Fitting a minibinder around an exposed phenylalanine

A phenylalanine stood out from a short helix on the target, a bacterial protein with a serine aminopeptidase S33 domain. The starting minibinder, 75 residues long, laid two of its three helices against it. Every structure and binding effect here was computed, and none was tested experimentally.

Target sequence: MIEECVHFYSDGLKLEGILTYHEESASSPAILLCAPHPNLGGDMDNNIITSLARVSADRGFVSLRFNYRGVGNSASHIEDIAQRFQYWDRSLNGGDYPDAIVDTHAALSFIISQPGITDDIFIAGYSFGAFVGMRVVAENKNVKAFAGISIPFGRYPLGFFRTCAMNKLCIYSENDFSTTGKDTLQGFESLLPPKTLKLIENSDHFYRGQEDLISQNVCTFFRNQMKDGMR

Starting binder: NQIEKFLEYMLEILDEFDDENSEEKKKVEELIEKLEEAEENSDPITPERMRELLLRVLEAMREFIKRVQEEREEQ

The predicted pose of the binder on its target:
């Protein structure tokens, strides 16, 4: 397994990311991995995101995880850390954060352009990253399927996604204190088929100890969307 | 883990204001200490209690930053 540090540009800002893959692959499907909210400690090294990267590499995918502007070593137009906190804080209360969506579009364009990437392009997102990933999926016809972990139903305006016809997997936990099971069931019912709902029992919003189970479910779901039967 | 990353980020913000001595800053520091104790080697607390502490740190940080920005504008 190879982890390659990469950089790409979004609005002239240099953003950092990590490509994760197995060597010896002549052509590979791709997964873009969208990180959770920075003000809650989210970044590309989140436990769900890193597990998805590792498991997907073992299953023949190339993945990109990345840091939004102002996170980790990714550049920002806002130099003052207190002002960056306030800016991000607006999105924590269900507001739109277009910069993260722009950055995610840039990340998608970057991974699609990598040597050997096929037209099997997928997005997976965790919590805030699921919201951002859903926005990019709705705006980009190249993405074949989406997987969301703790999709923030009832916390973010997700009405734009209700008309999306591509296949989607929604994973949630039994004891999620951030997004309730009630809100998840209600939000999931509003989505167009094809769609799949997966409950992770005996888990909370952080999924400690469940990362491999989630990652295997996501990778199996994406593999089933591929026409060539890639493993 | 995400809680540890959250704590590191909160402390990074506070480091920019080492010379501040306000009630808002002390409240942030007190709540950070409580969250650190809950995360490290304390008796397990419920996920709801952990979220409550995290949200209290966030709210205290909001109030502290708001005060600092108001002081800068009055300069």
């Amino acid at each position: 397994m190879i982890e390659e540090c990469v950089h790409f540009y979004s609005d002239g800002l240099k953003l950092e990311g990590i490509l994760t893959y197995h060597e010896e692959s002549a052509s590979s499907p791709a997964i873009l991995l969208c990180a959770p909210h920075p003000n809650l400690g989210g970044d590309m090294d989140n436990n769900i995101i890193t597990s998805l990267a590792r498991v997907s590499a073992d299953r023949g995918f190339v993945s990109l995880r990345f840091n939004y502007r102002g996170v980790g070593n990714s550049a920002s137009h806002i130099e003052d850390i207190a002002q960056r906190f306030q800016y991000w804080d607006r999105s924590l209360n269900g507001g739109d954060y277009p910069d993260a969506i722009v950055d995610t579009h840039a990340a998608l364009s970057f991974i699609i352009s990598q040597p050997g990437i096929t037209d099997d392009i997928f997005i997976a997102g965790y919590s805030f990253g699921a919201f951002v990933g859903m926005r990019v999926v709705a705006e980009n016809k190249n993405v074949k399927a989406f997987a969301g972990i703790s999709i923030p139903f009832g916390r973010y305006p997700l009405g734009f996604f209700r008309t999306c016809a591509m296949n989607k997997l929604c994973i949630y936990s039994e004891n999620d204190f951030s997004t309730t099971g009630k809100d998840t069931l209600q939000g999931f019912e509003s989505l167009l088929p094809p769609k799949t709902l997966k409950l992770i029992e005996n888990s909370d919003h952080f999924y400690r100890g469940q990362e491999d189970l989630i990652s295997q479910n996501v990778c199996t779901f994406f593999r089933n969307q591929m026409k060539d039967g890639m493993r | 883990n995400q809680i540890e990353k959250f704590l590191e980020y909160m402390l990074e913000i506070l480091d920019e204001f080492d010379d501040e001595n306000s009630e808002e800053k002390k409240k942030v520091e007190e709540l950070i200490e409580k969250l650190e104790e809950a995360e490290e080697n304390s008796d397990p607390i419920t996920p709801e209690r952990m979220r409550e502490l995290l949200l209290r740190v966030l709210e205290a940080m909001r109030e502290f930053i708001k005060r600092v920005q108001e002081e800068r504008e009055e300069q």

That phenylalanine was the target's F85. Beside it lay I81 and A82, then a loop carrying N39 and L40, and farther along, F177 and F206. Each mutant was compared with the parent sequence, meaning the best design up to that point.

The first mutant carried Q to Y at position 2, M to K at position 10 and I to Q at position 65. Its predicted association was strongly disfavored relative to the parent sequence, with no reliable pose. The binder's Q2 had hydrogen-bonded to the target's L40 backbone and N46, while its M10 and I65 had rested on F85. Polar side chains beside that ring may have been costly, but the swaps were not separated.

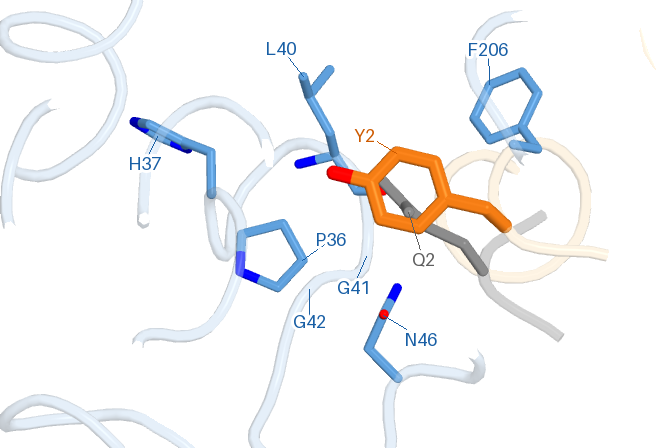
Q to Y at position 2 near the target's L40, G41 and N46, with the old side chain gray, the new one orange and target residues blue. Only one of the repeated predictions is pictured each time, with dashes for its possible hydrogen bonds; the text goes by what most predictions agree on, which may be fewer bonds.

Together, Y to N at position 9, E to H at position 16 and R to I at position 62 were predicted to be detrimental. The binder's Y9 had hydrogen-bonded to the target's N39 and covered I81 and F85, whereas the shorter asparagine only grazed P38 and G41. Isoleucine gave up the salt bridge to the target's D89. Histidine's new hydrogen bond to D80 apparently did not compensate.

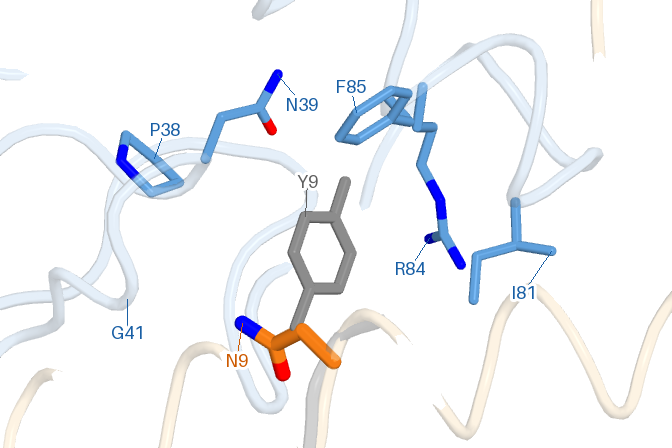
Y to N at position 9, with the target's N39, I81 and F85.

With Q to D at position 2, Y to V at position 9 and L to P at position 58, modeled binding went down. Aspartate lost the hydrogen bond to the target's L40 backbone, valine scarcely reached I81, and proline withdrew from F85 and L92. Proline may also have strained the binder's third helix.

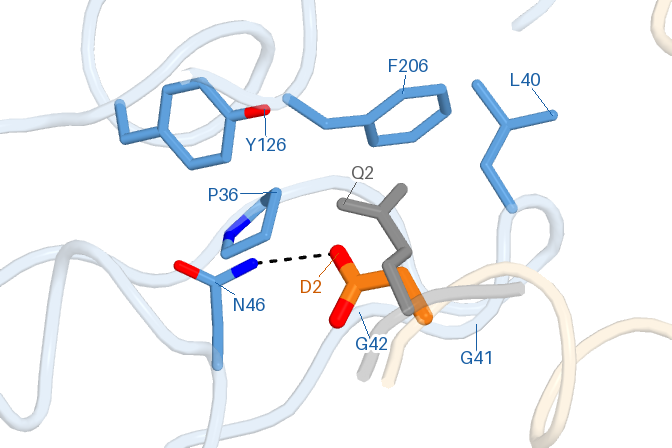
Q to D at position 2, with the target's L40, G41 and N46.

The predicted effect of L to H at position 58 was favorable. Histidine kept leucine's contacts with the target's F85 and L92, reached L40 and hydrogen-bonded to N39. A ring with polar nitrogens probably suited this spot, where greasy side chains met an amide. Although the binder's Q2 lost some contacts, this mutant became the parent sequence.

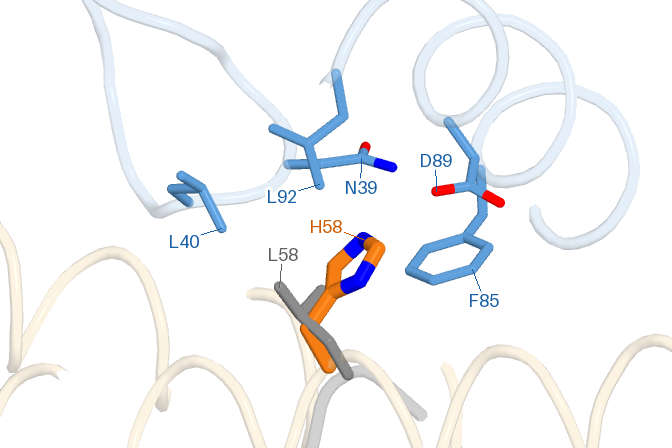
L to H at position 58, with the target's N39, L40, F85 and L92.

For R to L at position 51, M to R at position 61 and R to M at position 72, the model expected binding to fall sharply, and no convincing pose emerged. The swaps removed arginines that had hydrogen-bonded to the target's S178 and H205 and paired with D80. They also put a charge where methionine had touched F85. Any of these could have mattered.

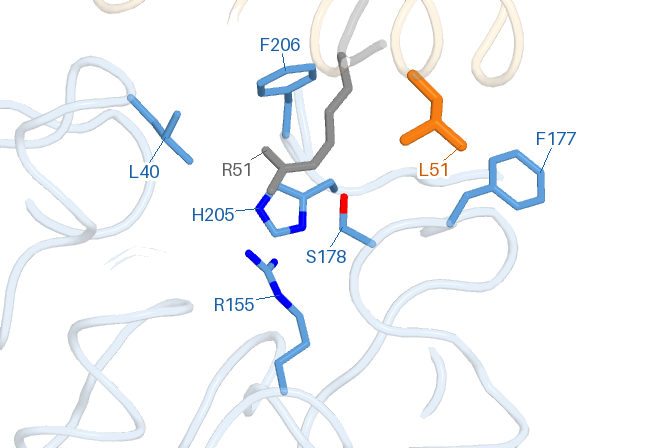
R to L at position 51, overlaid on the parent's pose near the target's S178, H205 and F206.

With M to Q at position 61 alone, predicted affinity fell steeply, again without a trustworthy pose. Glutamine is close to methionine in size, so its polarity was the likelier problem, either against the target's F85 or within the binder's own fold.

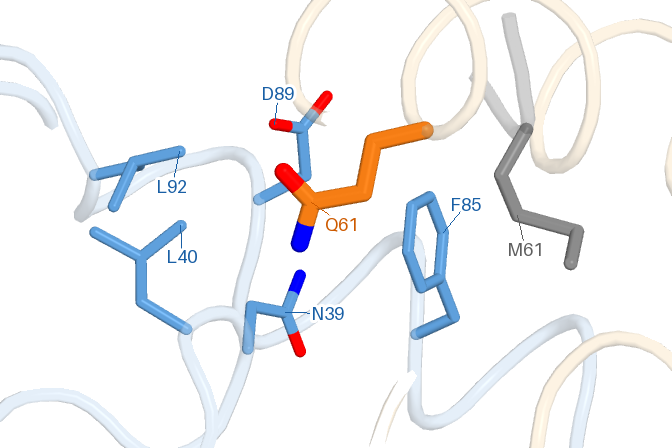
M to Q at position 61, overlaid on the parent's pose near the target's F85.

A mutant with I to L at position 3, Y to W at position 9 and E to M at position 48 was computed to associate on par with the parent sequence. Tryptophan preserved the hydrogen bond to the target's N39 and the contact with F85, and added I81. Leucine lost touch with F206, while methionine lay on F177 as glutamate had. The swaps were not kept.

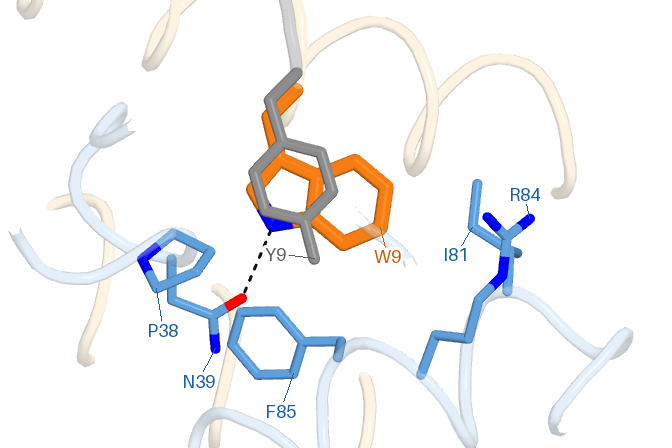
Y to W at position 9, with the target's N39, I81 and F85.

For predicted binding, R to H at position 51 was neutral. Histidine settled against the target's F177 and S178, giving up arginine's hydrogen bonds but also removing a positive charge near the target's R155. Those effects may have canceled, and arginine stayed.

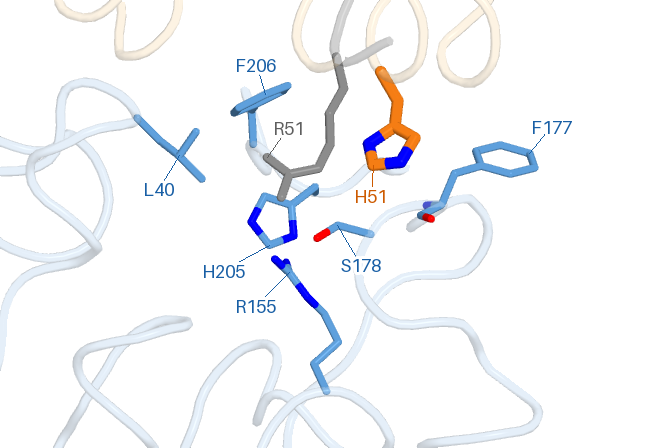
R to H at position 51, with the target's R155, F177 and S178.

With Y to V at position 9, E to R at position 12 and F to W at position 17, expected binding went far down, and the model could not place the binder with confidence. The original residues had lined the target's F85, I81 and A82, respectively. Losing the ring at position 9 was a plausible cause, though the other swaps could have contributed.

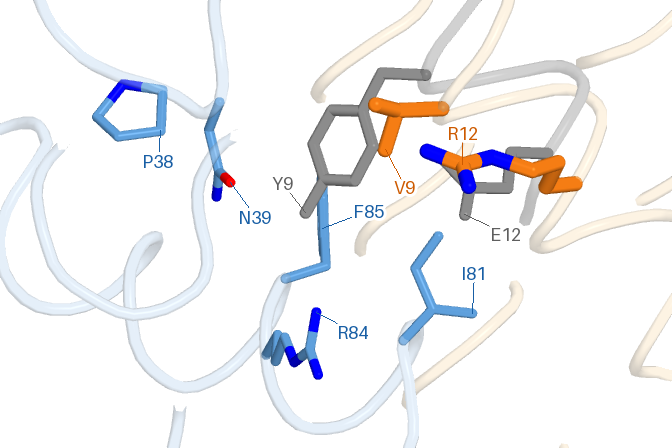
Y to V at position 9 and E to R at position 12, with the target's N39, I81 and F85.

Q to S at position 69 had an unfavorable predicted effect. Glutamine, on the binder's third helix, had hydrogen-bonded to the target's Q86. Serine hardly touched it and was probably too short to bridge the gap.

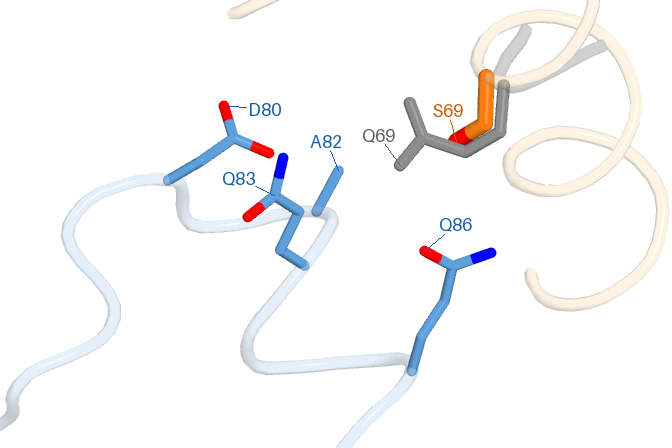
Q to S at position 69, with the target's Q86.

For L to R at position 11, D to S at position 18 and R to W at position 51, the model expected binding to rise. Tryptophan spread across the target's L40, F177, S178, H205 and F206, placing a broad, uncharged ring in an aromatic patch near R155. Positions 11 and 18 made no lasting target contact, so tryptophan was the likeliest contributor, though it was never tried alone. All three swaps entered the parent sequence.

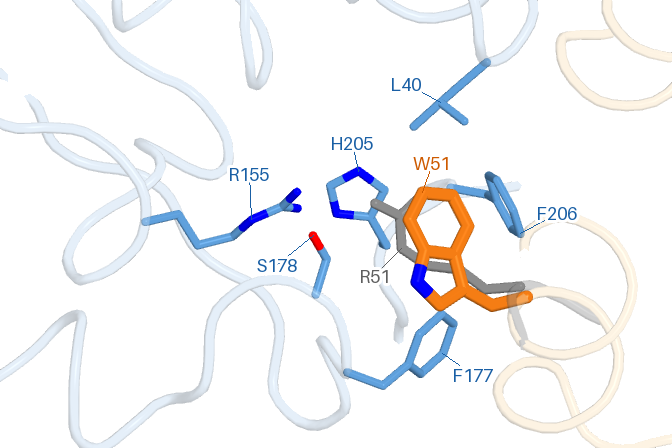
R to W at position 51, with the target's L40, F177, H205 and F206.

For the mutant with F to V at position 17, predicted affinity stayed level. Phenylalanine, in a binder loop, had leaned on the target's A82, and valine only brushed I81 and A82. This edge contact seemed to matter little, and the parent sequence stood.

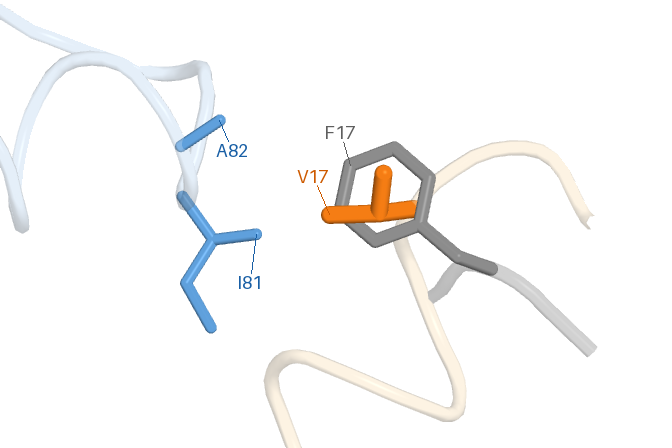
F to V at position 17, with the target's I81 and A82.

With Y to N at position 9, E to F at position 12 and Q to N at position 69, modeled association was disfavored. Phenylalanine still touched the target's I81, and the binder's N69 still hydrogen-bonded to Q86. Its N9, however, let go of the target's N39 and F85, again suggesting that this position needed a large side chain.

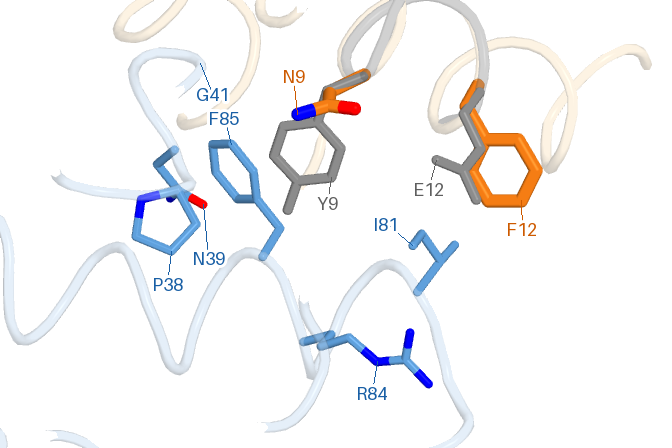
Y to N at position 9 and E to F at position 12, with the target's N39, I81 and F85.

E to K at position 48 was predicted to be neutral. Both side chains rested on the target's F177, perhaps through their carbon stems, which would explain the indifference to charge. Glutamate was retained.

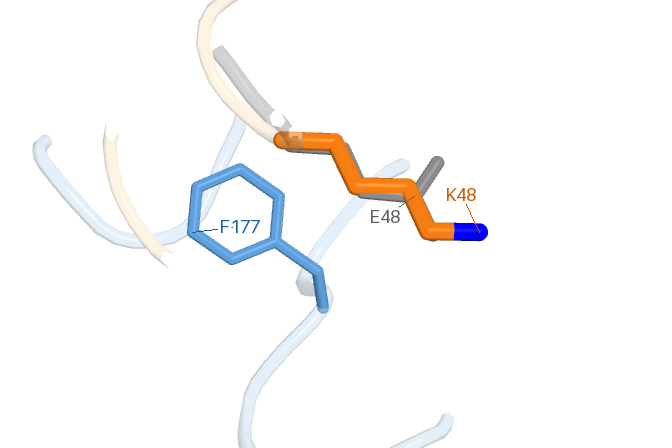
E to K at position 48, with the target's F177.

With M to L at position 61, computed binding went down. Leucine still met the target's F85, but the binder's H58 slipped off L40 and its R72 lost the salt bridge to D80. The branched side chain may have shifted the helix, though the contacts did not settle the cause.

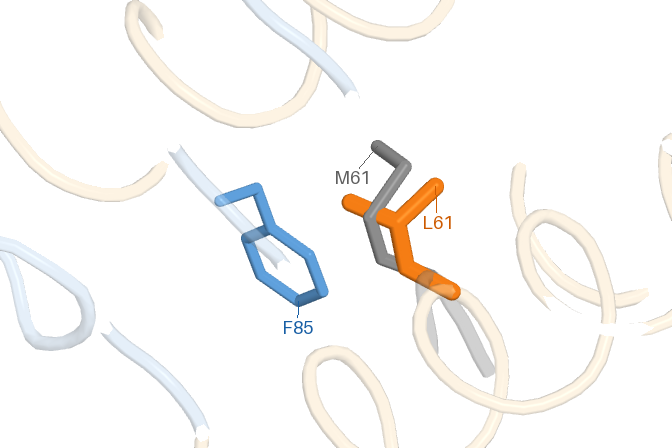
M to L at position 61, with the target's F85.

The best design carried L to R at position 11, D to S at position 18, R to W at position 51 and L to H at position 58. It was predicted to bind better than the start, with a confidently modeled interface.

Final binder: NQIEKFLEYMREILDEFSDENSEEKKKVEELIEKLEEAEENSDPITPERMWELLLRVHEAMREFIKRVQEEREEQ

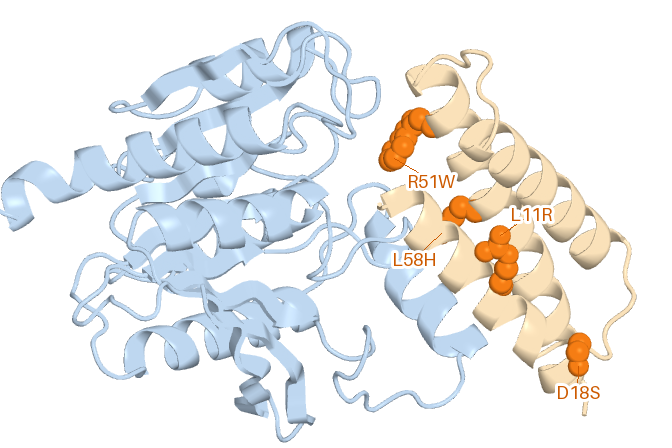
The final complex, with the target pale blue, the binder pale orange and changed side chains as orange spheres.

Overall, the predictions favored a binder that covered the target's F85 while hydrogen-bonding to N39. That meant a large aromatic hydrogen-bond donor at binder position 9, histidine at 58 and methionine at 61. They also favored a side chain at 69 long enough to reach the target's Q86 and, less certainly, tryptophan at 51 against F177 and F206. Binder positions 17 and 48 tolerated change. The choices to avoid were glutamine or leucine at 61, serine at 69 and, judging only from combined swaps, small residues at 9 or charges against the target's F85.